Researcher: The target is Replication factor A protein 3 from Pucciniales.

Target sequence: MDAPTPRINSSMLPNYIGRVVRISGKLISLQTEAVIESTDGGQITVIVAPNSLIGSDTFLEIIGKVESDNTIREMDTCNFGENYDLQLAQAVVEITNNPMFVSKQHPCFDLS

Starting nanobody, numbered sequentially along the chain: QVQLVESGGGLVQSGDSLRLSCTASGRTGNLDVMGWYRQAPGKRRELVADISRGGDTAYADSVKGRFTISRDNTKDTVYLQMNSLKPEDTAVYYCNAANARTGATYWGKGTQVTVSS

Predicted complex (target, then binder):
Amino acid sequence: MDAPTPRINSSMLPNYIGRVVRISGKLISLQTEAVIESTDGGQITVIVAPNSLIGSDTFLEIIGKVESDNTIREMDTCNFGENYDLQLAQAVVEITNNPMFVSKQHPCFDLS
Amino acid sequence: QVQLVESGGGLVQSGDSLRLSCTASGRTGNLDVMGWYRQAPGKRRELVADISRGGDTAYADSVKGRFTISRDNTKDTVYLQMNSLKPEDTAVYYCNAANARTGATYWGKGTQVTVSS
């Protein structure tokens, strides 16, 4: 059973080389390559697929394969339009990738 | 369940060529991106090249002009032609494949490439 595709941000890319990830962000530029600002504020270069759905929307989620510390290859895109809360999206990334929150946590009252 | 089997690695001299191949088997489905990563001792695994089903390629800067990736979609096989090899290319080369729909990612066991000066 394959693990679910993790939602990550730019600072986490080095830990996911070669893996498929989901990254929400703000479209900064679209030329030969795209640049997005991830939920943590870092910029990511996106290698755009020939039939990409990246368009005029300000906010999007890229499903892509991590190729380097700052580059992903687009495999699919979900466009979110103009009304997307990147701060909330960053909180989701932090919670879903924090080992303390993805496993049962015991408070320090055992130290008594 | 997808298995990736690499072949073509070995020991060569600087300036030589090698051709790697990797065949996917099992319940392969759509392998939308296939490619090669490498890891030298004490270094992080890094992209060498990958290629989409439609033929869209990406290469690490250190290998552009020397390495060529290709694939045969009917055989679920990816190839890496490595020309003008340098000692810096010495690494274990891992085949990688990904299904865009499911997000599933698969790795081969790796094949050693050693380039002596």

Modeller: Every structure and binding outcome here is computed, not measured.

Researcher: Hypothetically, would D50→F, G103→K and Y106→F make this binder worse or better?

Modeller: Far worse, by prediction, with no reliable pose. Binder D50, in CDR2, forms a salt bridge with target R73, which phenylalanine cannot replace. In CDR3, G103 only grazes the target and Y106 makes no steady contact. The starting design remains the baseline.

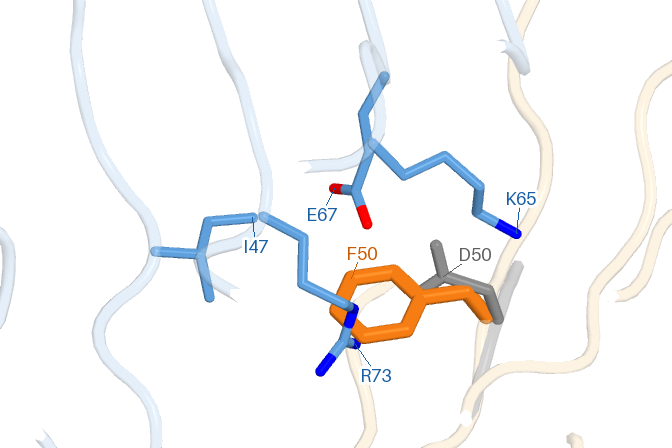
D50→F overlaid on the baseline pose near target K65, E67 and R73, with the old side chain gray, the new one orange and target residues blue. In every panel, a dashed line is a polar contact in that particular model; the description keeps to bonds found in a majority of the models.

Researcher: Can you assess whether D50→Y with G103→I makes a better or worse binder?

Modeller: A much worse one is predicted, and its placement is uncertain. Tyrosine also removes the charge facing target R73, while isoleucine adds bulk beside target T5 and V20. Either could contribute.

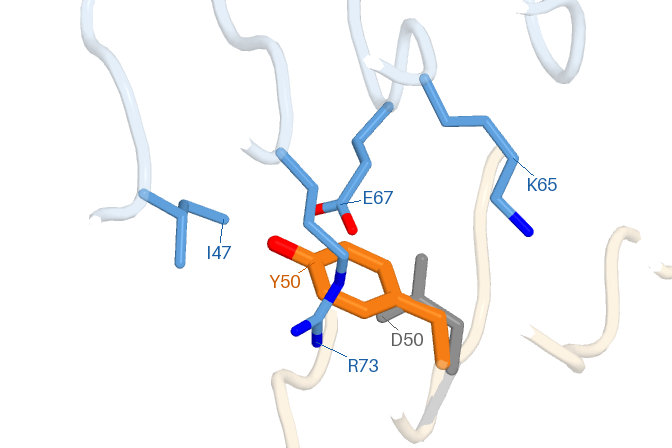
D50→Y overlaid on the baseline pose near target K65, E67 and R73.

Researcher: After T57→L, N96→I and A98→V, how well does it bind?

Modeller: Probably far less well, and no dependable pose emerges. Binder N96, in CDR3, hydrogen-bonds to target K65 and the backbone of target G18, which isoleucine's side chain cannot do. That is a plausible cause, since binder T57 and A98 make only glancing contacts.

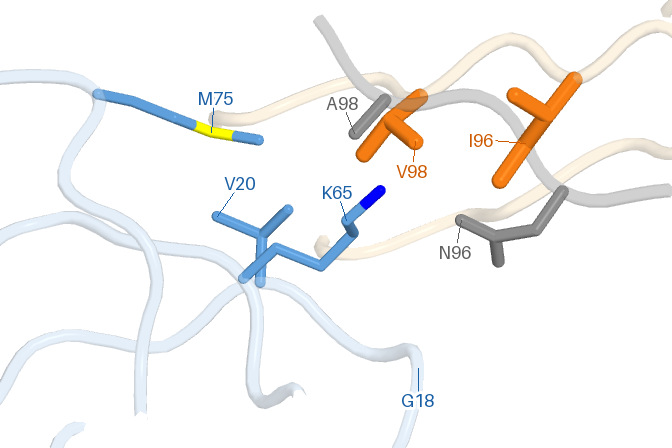
N96→I and A98→V near target G18, V20, K65 and M75.

Researcher: Would you expect D32→N with A98→S to destabilise the complex?

Modeller: Yes, it is likely destabilised, and the pose becomes uncertain. Binder D32, in CDR1, brushes target M75, and binder A98 brushes target V20, K65 and M75. Such light contacts don't explain the loss.

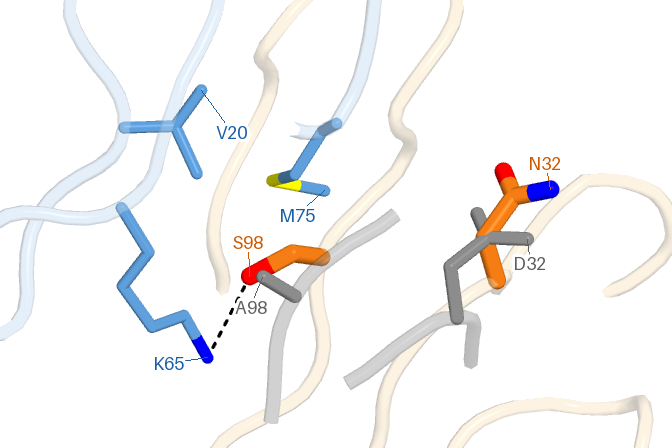
A98→S and D32→N near target V20, K65 and M75.

Researcher: How would you describe the impact of D50→E, D56→T and A104→L on binding?

Modeller: Strongly negative, most likely, without a trustworthy pose. Binder D56, in CDR2, rests against target P50 and forms a salt bridge with target R73; threonine gives up that charge. Glutamate keeps the charge at 50 but reaches further. Binder A104 only skims target D2.

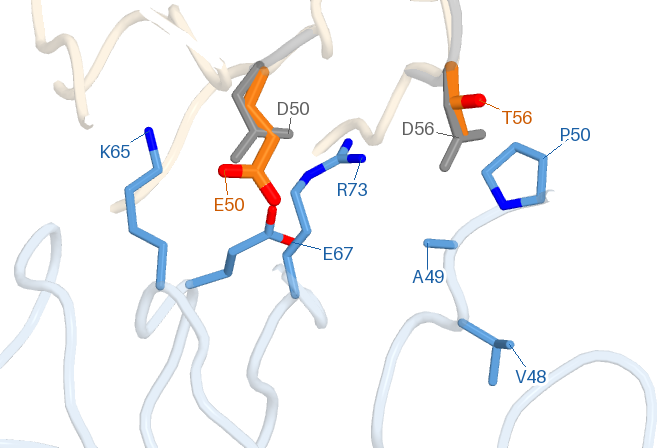
D50→E and D56→T overlaid on the baseline pose near target P50, E67 and R73.

Researcher: Would D50→E with G103→T make it worse or better?

Modeller: Far worse in the prediction, again with no settled pose, although binder D56 is intact. Binder D50 lies near target E67 as well as R73, so a longer acid might meet more repulsion. The threonine at 103 could also be responsible.

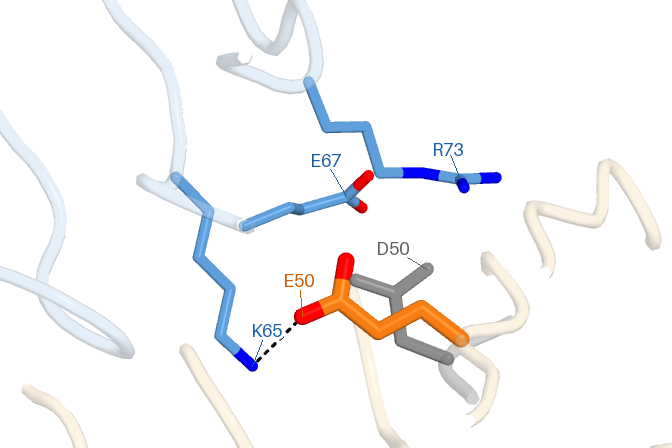
D50→E near target K65, E67 and R73.

Researcher: Do I51→V and D56→W turn it into a better or worse binder?

Modeller: A better one, as modelled. Binder W56 gives up the salt bridge but keeps the backbone hydrogen bond to target R73, and packs against target I47, V48, A49, P50 and R73. The broad ring seems to suit this largely nonpolar patch. Binder V51 merely brushes target R73. Both substitutions enter the baseline.

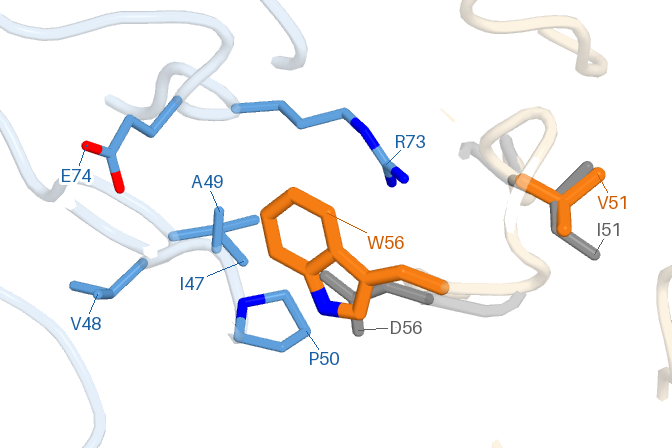
D56→W and I51→V near target I47, V48, A49, P50 and R73.

Researcher: How well does it bind after S52→D and A58→Y in CDR2?

Modeller: Probably better than before. Where alanine grazed target E67 and R73, binder Y58 packs against target I47, plausibly extending the nonpolar contact beside binder W56. Binder D52 puts a negative charge near target R73, though it touches as lightly as serine did. Binder Y37 loses its packing on target K65. Both substitutions carry forward.

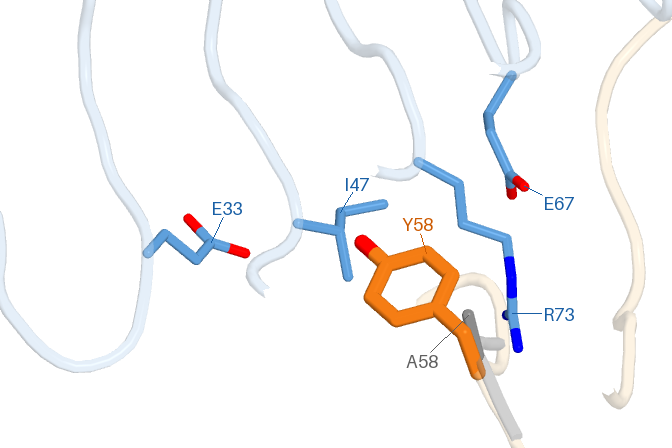
A58→Y near target E33, I47, E67 and R73.

Researcher: Would N99→S, R101→F and T105→G in CDR3 destabilise the complex?

Modeller: No, it is likely stabilised. Binder S99 and F101 just brush target V20 and T5 respectively, and G105 gives up threonine's packing on target R19 and V20. Elsewhere, binder D32 now packs against target M75, and framework Y37 trades packing on target G18 for packing and a hydrogen bond with target K65. The benefit may therefore be indirect. All three join the baseline.

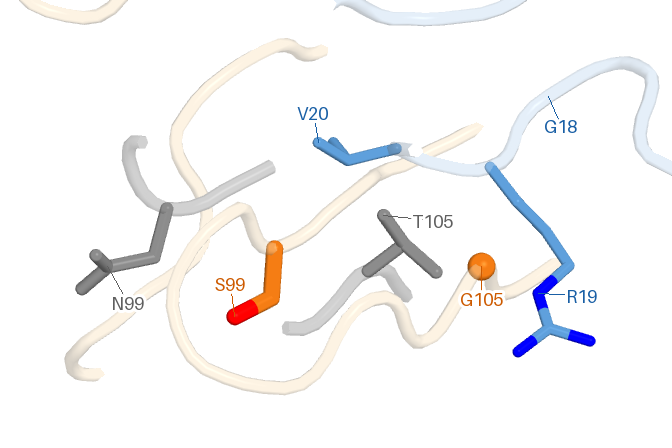
T105→G and N99→S near target G18, R19 and V20.

Researcher: What impact do D50→R, V51→T and G103→Y have on binding?

Modeller: Very negative, most likely, with no convincing pose. In this baseline, binder D50 forms salt bridges with both target K65 and R73, and arginine would probably repel them. Binder V51 hardly touches the target, while G103 bonds to target R19 through its backbone.

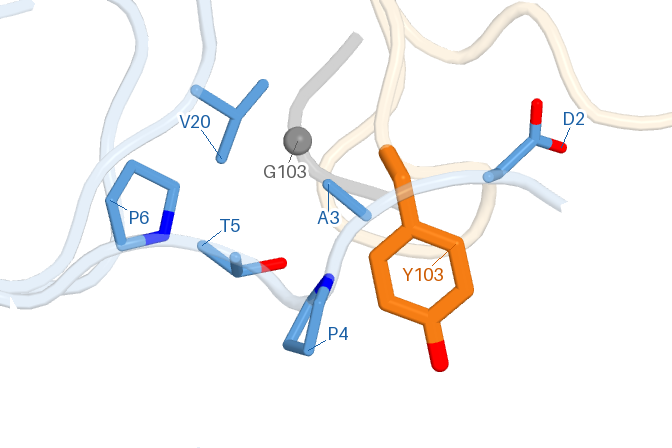
G103→Y overlaid on the baseline pose near target P4, T5, P6 and V20.

Researcher: Hypothetically, would W56→T, Y58→A and A100→R make it worse or better?

Modeller: Far worse, the prediction says. Binder T56 keeps the backbone hydrogen bond to target R73 but none of tryptophan's packing, and A58 no longer packs against target I47. Binder R100 leans on target M75, replacing alanine's contacts with target T5 and V20. Removing both rings probably costs the most.

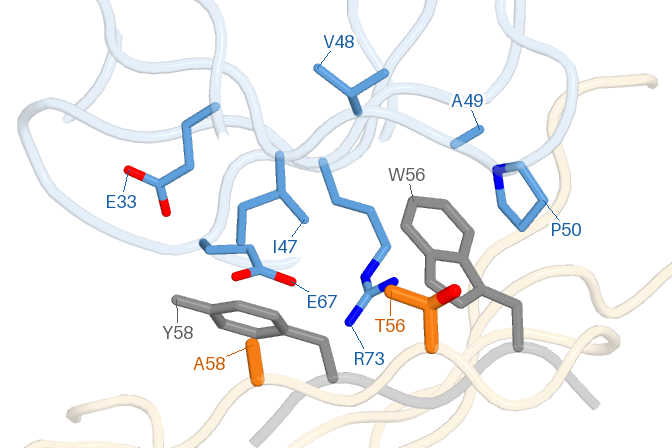
W56→T and Y58→A near target I47, V48, A49, P50 and R73.

Researcher: Does A100→R with T102→N give a better or worse binder?

Modeller: Neither; predicted binding stays comparable. Binder R100 keeps the backbone hydrogen bond to target T5 and exchanges packing on target V20 for M75, adding a salt bridge with target D76. Binder N102 loses threonine's packing on target D2. Arginine seems tolerated, which points to the rings in the previous round. The baseline is unchanged.

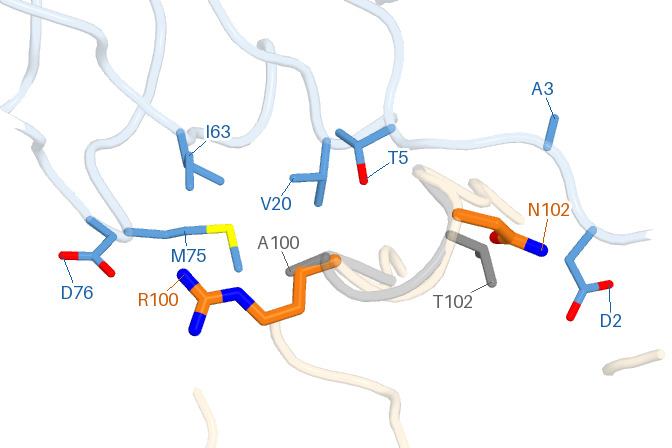
A100→R and T102→N near target D2, T5, V20, M75 and D76.

Researcher: After D50→Q and T102→L, how well does it bind?

Modeller: Probably much less well, and it cannot be placed reliably. Glutamine can hydrogen-bond but lacks the charge to pair with target K65 and R73. Leucine also replaces the polar threonine lying against target D2, so the effects aren't separable.

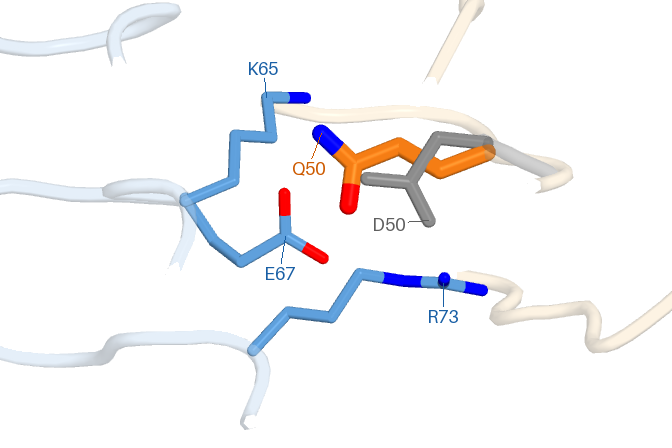
D50→Q overlaid on the baseline pose near target K65, E67 and R73.

Researcher: Would you expect D50→F with G103→D to destabilise the complex?

Modeller: Yes, it is likely severely destabilised, with no clear pose. Phenylalanine cannot form salt bridges with target K65 and R73. An acid added at binder 103, whose glycine bonds to target R19, evidently offers no rescue.

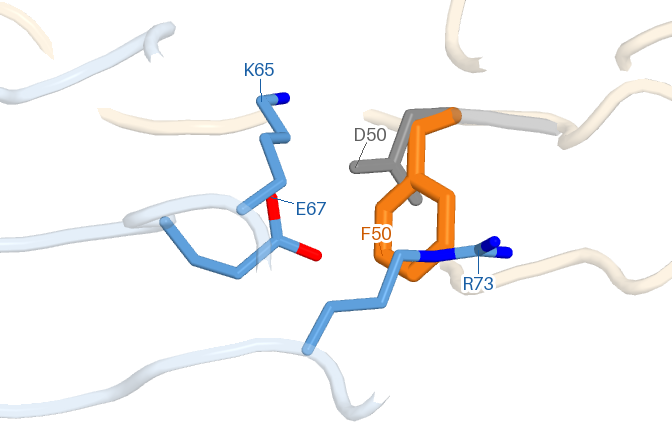
D50→F overlaid on the baseline pose near target K65, E67 and R73.

Researcher: How would you describe the impact of V51→I with W56→T?

Modeller: Strongly negative, most likely. Binder I51 grazes target R73 just as valine does. Binder T56 keeps the backbone hydrogen bond, but its packing shrinks to target P50 alone, and binder Y37 loses a hydrogen bond to the backbone of target E67. With Y58 still present, this suggests that tryptophan's broad surface matters.

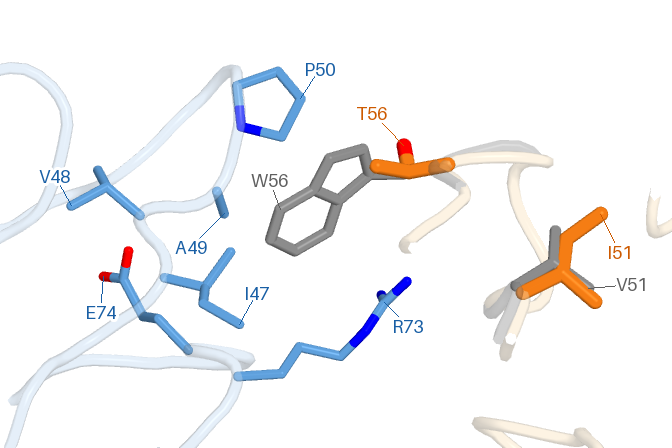
W56→T and V51→I near target I47, V48, A49, P50 and R73.

Researcher: Would D32→G, D50→N and N96→G make the binder worse or better?

Modeller: Far worse, as computed, and no reliable pose remains. The glycines remove binder D32's packing on target M75 and N96's hydrogen bonds to target G18 and K65. Asparagine at 50 keeps aspartate's shape without its charge. Any of these could matter.

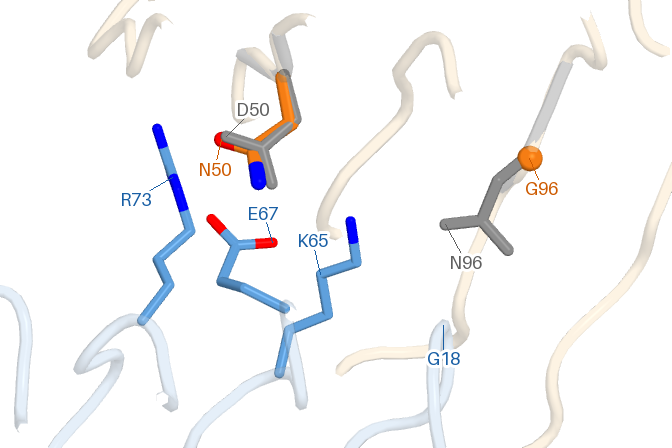
D50→N and N96→G overlaid on the baseline pose near target G18, K65, E67 and R73.

Researcher: Do R27→Y, T57→S and G103→Y make a better or worse binder?

Modeller: Neither; it is predicted to stay comparable, so the baseline holds. Binder Y103 keeps the backbone hydrogen bond to target R19 and packs against target T5, while binder A100 loses its contacts with target T5 and V20. Positions 27 and 57 contribute little contact either way. Since tyrosine fits here, D50→R or V51→T more likely explains the earlier loss with G103→Y.

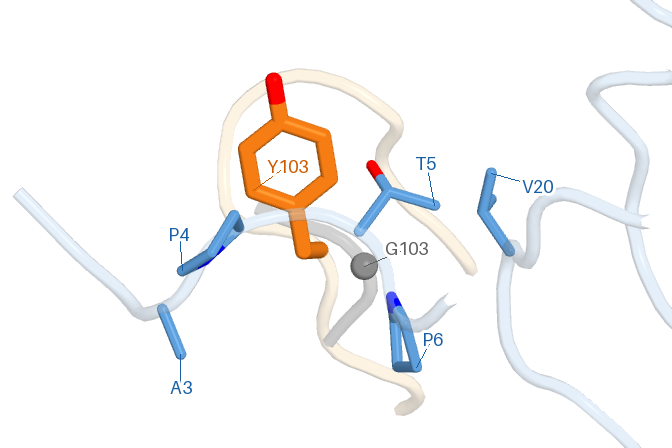
G103→Y near target P4, T5, P6 and V20.

Researcher: How well does it bind after R27→M, D50→N and Y58→L?

Modeller: Probably far less well. Binder N50 hydrogen-bonds to target K65 and the backbone of target G18 instead of forming salt bridges. Binder L58 leaves target I47, Y37 loses its contacts with target K65, and M27 touches nothing steadily. The binder appears to slide along the surface.

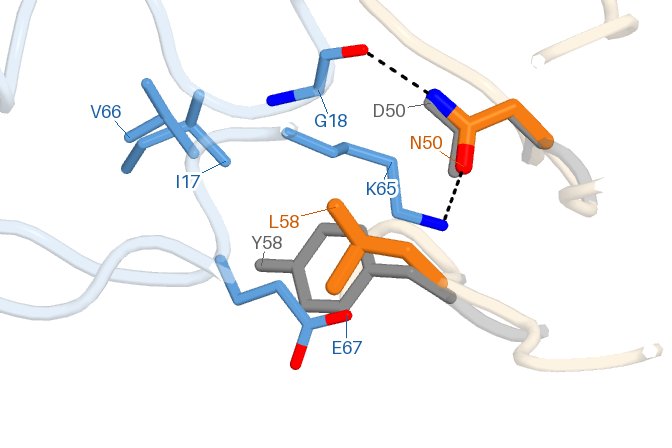
D50→N and Y58→L near target I17, G18, K65 and E67, with the baseline binder overlaid on the variant's pose.

Researcher: Would D50→Y with N96→L destabilise the complex?

Modeller: Yes, it is likely greatly destabilised. The binder adopts a different pose, with Y50 against target I95 and L96 against target A91 and I95. These nonpolar contacts apparently cannot make up for the polar bonds lost at target G18, K65 and R73.

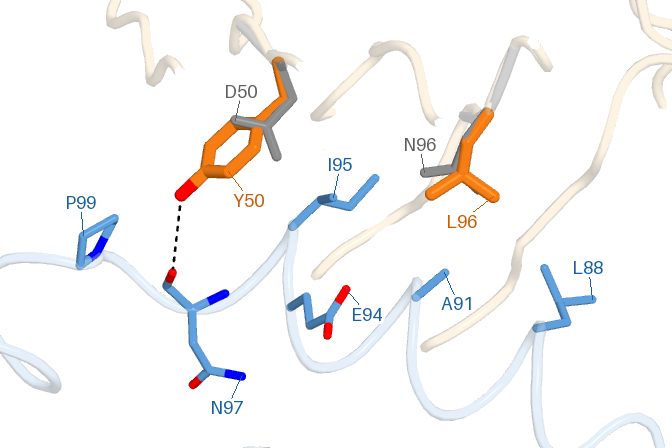
D50→Y and N96→L near target A91 and I95, with the baseline binder overlaid on the variant's pose.

Researcher: Which design comes out best overall?

Modeller: The baseline carrying I51→V, S52→D, D56→W, A58→Y, N99→S, R101→F and T105→G. It is predicted to bind far better than the start, with a confidently modelled interface.

Its sequence is: QVQLVESGGGLVQSGDSLRLSCTASGRTGNLDVMGWYRQAPGKRRELVADVDRGGWTYYADSVKGRFTISRDNTKDTVYLQMNSLKPEDTAVYYCNAASAFTGAGYWGKGTQVTVSS

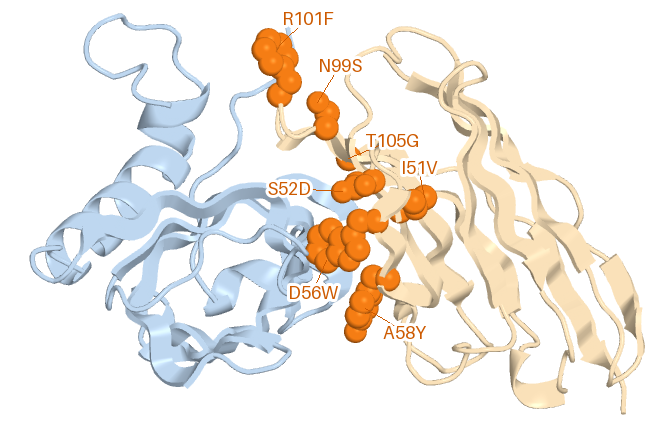
The final complex, with the target pale blue, the binder pale orange and side chains that differ from the start as orange spheres.

Researcher: What does this target want from a binder?

Modeller: The predictions favor a short acid at binder 50, pairing with target K65 and R73; in the final model, binder D52 also forms a salt bridge with target R73. They favor aromatic rings beside it: W56 across target I47 to P50, and Y58 against target I47. Binder N96 and Y37 supply hydrogen bonds to target K65 and nearby backbone, while binder V33, L47 and W107 add packing. Binder positions 100, 102 and 103 tolerate some change without a predicted gain.

Avoid replacing binder D50, even with glutamate or asparagine, removing the polar side chain at 96, or shrinking W56. Every such variant is predicted to bind far worse, though each carries other substitutions, so the role of any single position remains an inference.